Design review of a nanobody against UPF0251 protein SAMN05444280_11519

The target is the bacterial UPF0251 protein SAMN05444280_11519.

Target sequence: MPRPKNSRSIHEPPLFTEFKPVGVAAKSLLQNNLSLDEYEAVRLADLLELSHEEAAGEMEISRSTFSRLVAVARAKITDTLVNGKMLTIGGGNIHFRKNIIRCLDCGYLFKTKINSTLQKCPQCQSNRLQNLAGGFGHGRCCTKI

Starting nanobody, numbered sequentially along the chain: EVQLVESGGGLVQPGGSLTLSCAASGFTFRPKAMAWYRQAPGKKRELVAGIINSGTTYYMDSVKGRFTISRDNAKNSVYLQMNSLRAEDTAVYYCATERDLGTRLGEFSPDYLWGQGTLVTVSS

All structures and effects described here come from computation, and none has been measured in an experiment.

The N53V/G102H mutant is compared with the starting design, which is the template until a mutant improves on it, and its predicted binding is far worse. In the template, Asn53 of CDR2 only grazes target Leu48 and Glu49, while Gly102 of CDR3 hydrogen-bonds through its backbone to target His11. The mutant cannot be placed reliably. Histidine may crowd the loop where glycine fits, but either mutation could be responsible.

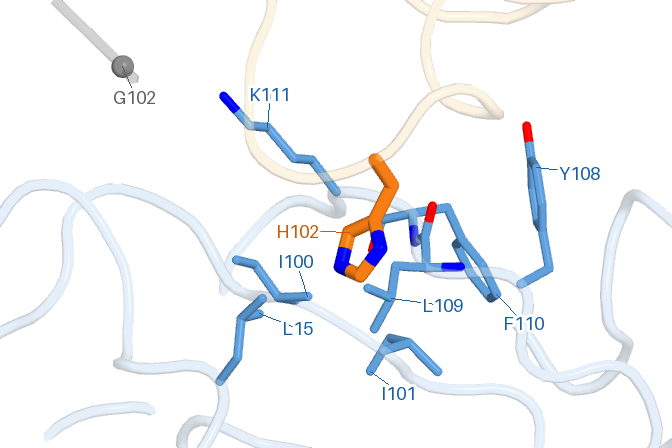
G102H is overlaid on the template's pose near target Leu15, Ile100 and Phe110, with the old side chain gray, the new one orange and target residues blue. Throughout, dashed lines are the polar contacts of just the one model drawn; the description keeps to bonds found in a majority of the models.

The F108L mutant is predicted to engage the target about as strongly as the template. In CDR3, Phe108 rests against target Phe110, whereas leucine only brushes Tyr108, Phe110 and Lys111 on that target strand. The aromatic contact therefore seems dispensable, though the template keeps phenylalanine.

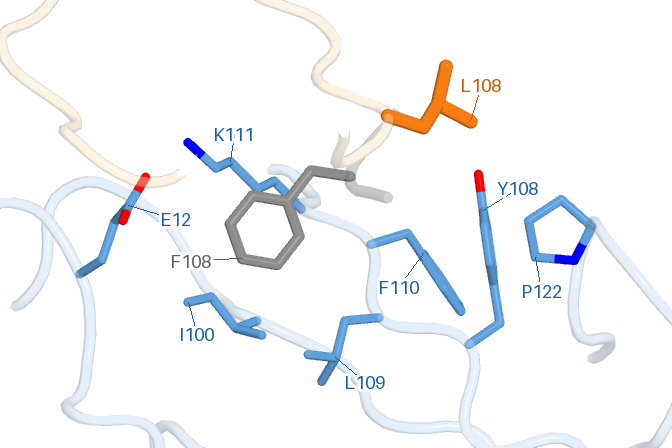
F108L is shown with target Tyr108, Phe110 and Lys111.

Should S109R be adopted, the target is expected to be held more weakly. Ser109 of CDR3 lies at the edge of target Lys111, and with arginine the binder's position becomes uncertain. A long, positive side chain may be unwelcome beside that lysine.

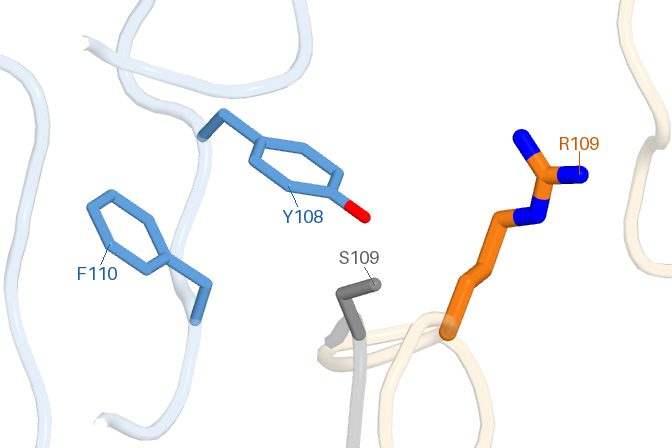
S109R is shown with target Tyr108 and Phe110.

Following L101D, the modeled complex is far less stable. Leu101 of CDR3 lies against Glu58 on a target helix and makes a backbone hydrogen bond to target Arg43. The mutant has no dependable binding mode, plausibly because aspartate removes nonpolar packing and brings a negative charge toward the glutamate.

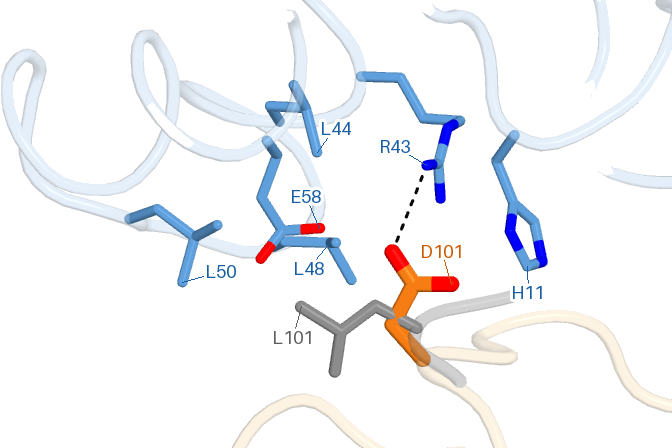
L101D is shown with target Arg43, Leu44 and Glu58.

The mutation modeled next is F108R, and it appears to impair binding severely. The binder loses the ring that meets target Phe110, and no clear arrangement emerges for the mutant. Since leucine is tolerated, the likelier problem is a charge next to a hydrophobic surface and target Lys111.

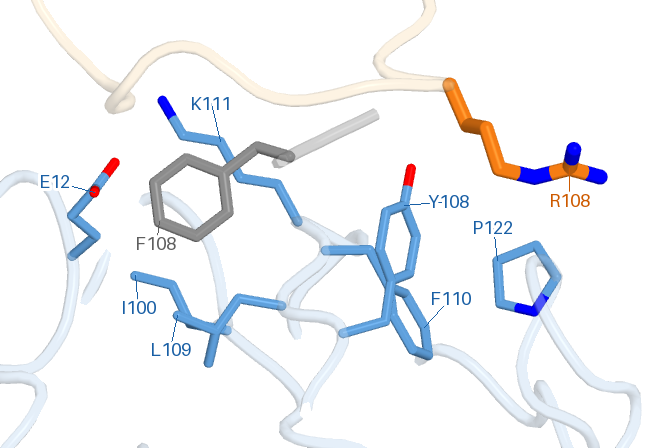
F108R is overlaid on the template's pose near target Tyr108, Phe110 and Lys111.

Set against the template, N53Q/F108D is computed to bind far worse. It alters both the light contact of binder Asn53 with target Leu48 and Glu49 and the packing of binder Phe108 on target Phe110, leaving the complex poorly defined. An intolerance of charge at binder position 108 would fit, but the aspartate is not tested alone.

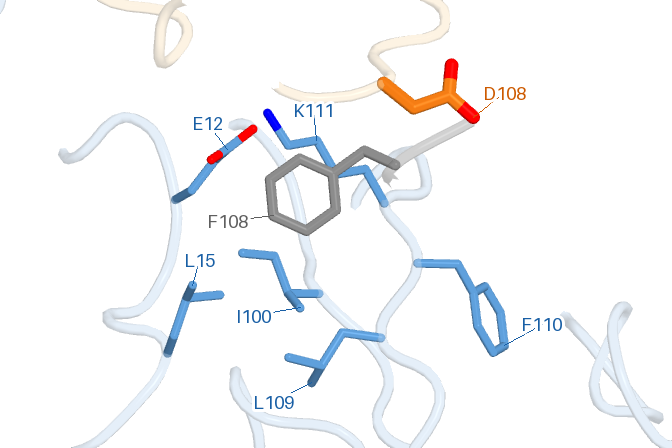
F108D is shown with target Leu109, Phe110 and Lys111.

The D100Y mutant is predicted to engage the target much less strongly than the template. Asp100 of CDR3 sits against target His11 and forms a salt bridge with target Lys98. Tyrosine removes the charge and adds a bulky ring, and without a trustworthy model of the mutant, the contacts cannot separate those effects.

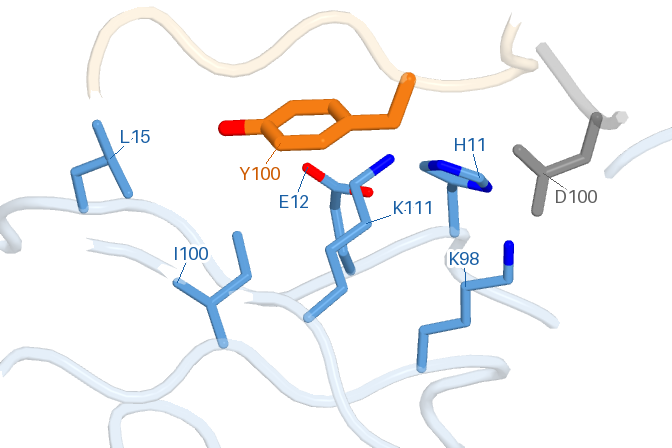
D100Y is overlaid on the template's pose near target His11, Glu12 and Lys98.

With D100G adopted, the target is expected to be held more tightly, and this mutant becomes the template. Glycine gives up the salt bridge and scarcely reaches target His11, but binder Arg99 gains a backbone hydrogen bond to target Lys98. This suggests that tyrosine's problem is bulk, and that a small, flexible residue lets the neighboring backbone settle against the target.

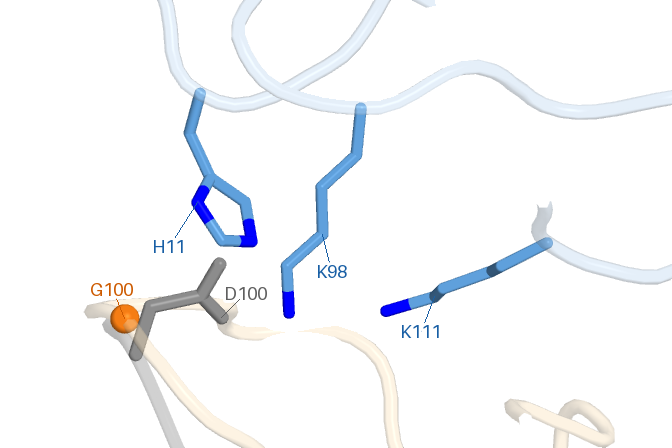
D100G is shown with target His11, Lys98 and Lys111.

Following E107M, the modeled complex is more stable, and the mutation is carried forward. Glu107 of CDR3 leans only on target Lys111, while methionine also reaches target Leu15, Ile100, Leu109 and Phe110. Binder Arg104 gains contact with target Ile100 as well. This largely hydrophobic patch probably suits a nonpolar side chain better than a carboxylate, which is costly to take out of water.

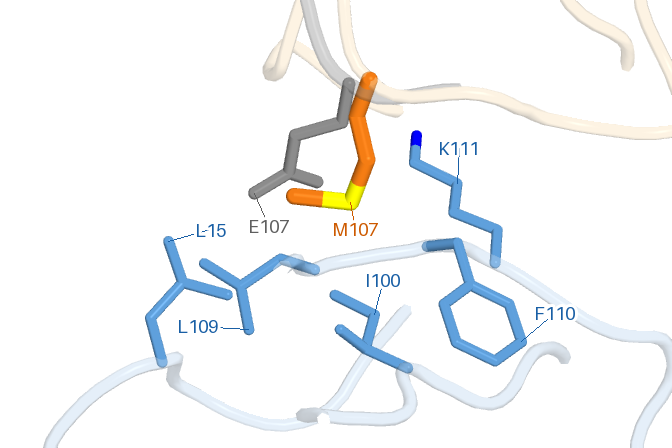
E107M is shown with target Leu15, Ile100, Leu109, Phe110 and Lys111.

When F108V is modeled, it appears to leave binding essentially unaffected, and the template stays. Here binder Phe108 both touches target Phe110 and shares a backbone hydrogen bond with the main chain of target Lys111. Valine loses the packing but keeps the bond, again suggesting that a smaller nonpolar residue is enough.

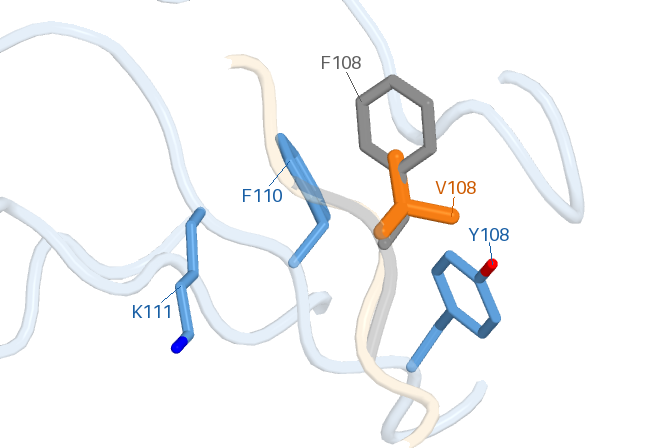
F108V is shown with target Tyr108, Phe110 and Lys111.

Compared with the template, R99E/M107I has better predicted binding, and both mutations are kept. In CDR3, Glu99 preserves the backbone hydrogen bond to target Lys98 but loses arginine's contact with target Ile145. Binder Ile107 covers the same patch as methionine except for target Ile100. Binder Arg104 also leaves that residue and gains a backbone hydrogen bond to target Lys111. Glutamate may suit the nearby lysine, and branched isoleucine may steady the loop, but neither can be credited alone.

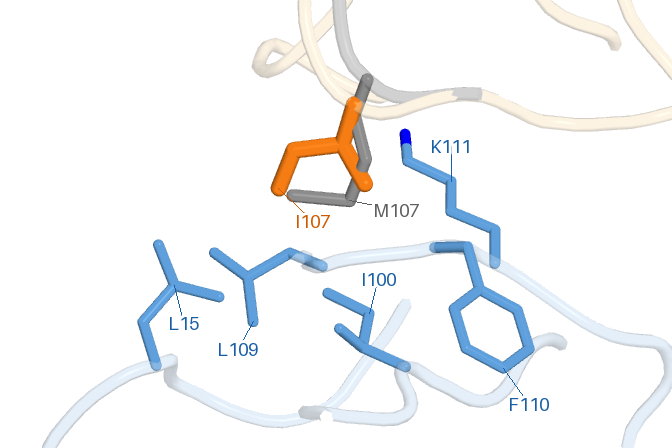
M107I is shown with target Leu15, Ile100, Leu109, Phe110 and Lys111.

The E98D/I107V mutant is predicted to engage the target about as strongly as the template and is not kept. Glu98 of CDR3 forms salt bridges with target Lys98 and Lys111 and a hydrogen bond with target His11, and the shorter aspartate retains only the hydrogen bond. Binder Val107 no longer reaches target Leu15, and binder Ser54 loses its packing on target Glu49. Binder Glu99, however, trades its backbone bond to target Lys98 for a salt bridge, which may offset the losses.

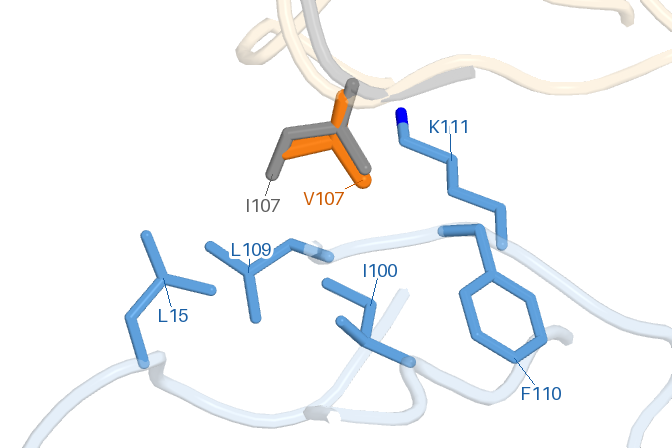
I107V is shown with target Leu15, Leu109, Phe110 and Lys111.

Should G102D/T103D be adopted, the target is expected to be held far more weakly. In CDR3, Asp102 loses glycine's backbone bond to target His11 and pairs with target Lys111, but lies near the like charge of target Glu12. Binder Thr103 rests on target Leu47 and Leu48, whereas aspartate gives up the latter and pairs with target Arg43. The backbone bonds from binder Glu99 and Arg104 to the target lysines also disappear. The new salt bridges seem a poor exchange for the loop's original fit, though each mutation's share is unknown.

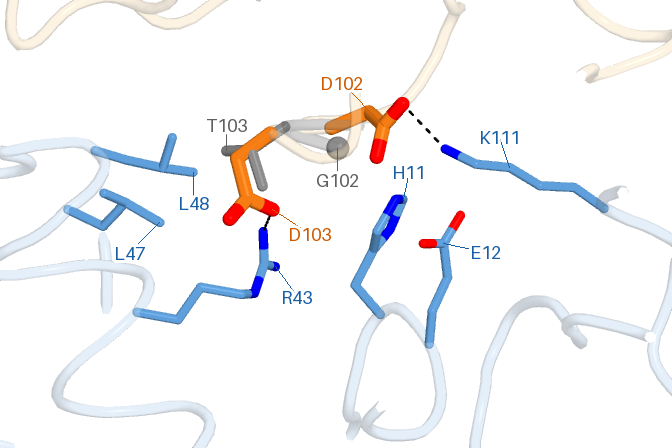
G102D/T103D is shown with target His11, Glu12, Arg43, Leu47, Leu48 and Lys111.

Following S109R on the current template, the modeled complex is far less stable. Binder Ser109 now sits against target Lys111, while arginine finds no lasting partner. The binder also loses the Glu98 salt bridge to target Lys98, the Arg104 backbone bond to target Lys111 and the Ile107 contact with target Phe110. Arginine is unfavorable on both templates, and here it seems to unsettle much of CDR3.

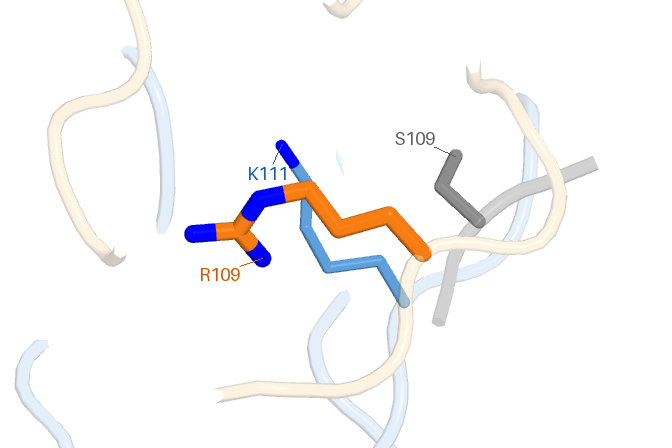
S109R is shown with target Lys111.

Modeled together, E98W/G100Y appears to impair binding severely. Tryptophan cannot make the salt bridges of binder Glu98 to target Lys98 and Lys111, and tyrosine adds bulk where binder Gly100 just skims target His11. The mutant's placement is uncertain. Tyrosine at this position is already harmful alone in the starting design, so the result says little about tryptophan.

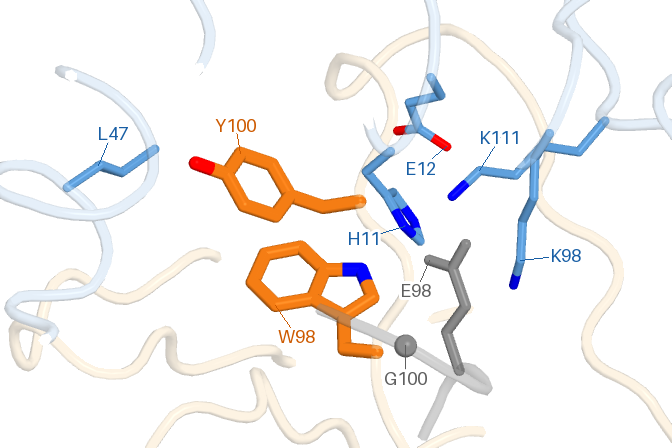
E98W/G100Y is overlaid on the template's pose near target His11, Lys98 and Lys111.

Judged against the template, E98K/D111T has far worse predicted binding. Lysine reverses the charge facing target Lys98 and Lys111, while threonine removes an acidic CDR3 residue at the fringe of target Lys98 and Lys113. No reliable complex emerges. Lost charge complementarity is a reasonable explanation, although the mutations are not separated.

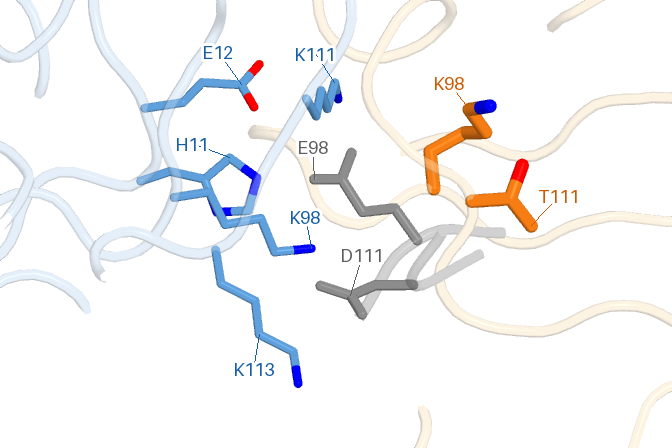
E98K/D111T is overlaid on the template's pose near target Lys98, Lys111 and Lys113.

The S54I mutant is predicted to engage the target about as strongly as the template. Ser54 of CDR2 lies against target Glu49, and isoleucine extends the contact to target Leu47. The added packing brings no evident benefit, for reasons the contacts do not reveal, and serine stays.

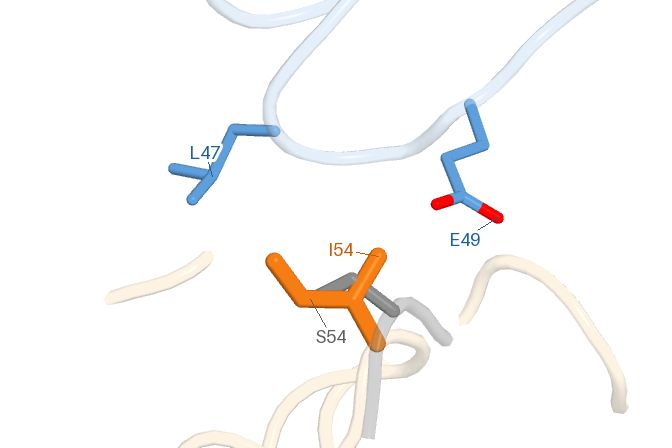
S54I is shown with target Leu47 and Glu49.

The best design overall carries R99E/D100G/E107I relative to the start. Its predicted binding is far better than the starting design's, with moderate confidence in the modeled interface.

Final sequence: EVQLVESGGGLVQPGGSLTLSCAASGFTFRPKAMAWYRQAPGKKRELVAGIINSGTTYYMDSVKGRFTISRDNAKNSVYLQMNSLRAEDTAVYYCATEEGLGTRLGIFSPDYLWGQGTLVTVSS

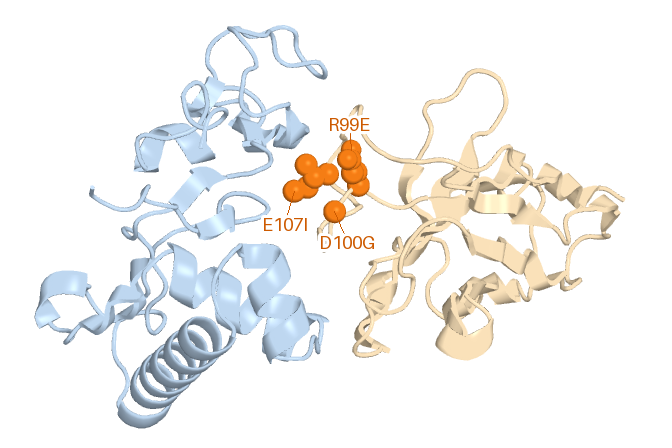
The final complex is shown with the target pale blue, the binder pale orange and R99E/D100G/E107I as orange spheres.

For this target, the predictions favor an interface carried by CDR3. Binder position 107 wants a hydrophobic side chain against target Leu15, Leu109 and Phe110, and binder position 108 accepts phenylalanine, leucine or valine. Glycine is preferred at binder position 100, and the best design has acidic residues at 98 and 99, near target Lys98 and Lys111. Binder Leu101, Gly102 and Thr103 are worth preserving for their backbone bonds and packing around target His11, Arg43, Leu47, Leu48 and Glu58. Binder Arg104 and Arg30 form modeled salt bridges with target Glu12 and Glu54 respectively, though neither is tested by mutation.

In the binder, the predictions disfavor tyrosine at 100, aspartate at 101 and arginine at 108 or 109. Paired mutations also caution against lysine at 98, aspartate at 103 or 108, and replacing Gly102. Across the series, they favor nonpolar packing on the target's strands and intact backbone hydrogen bonds over extra salt bridges.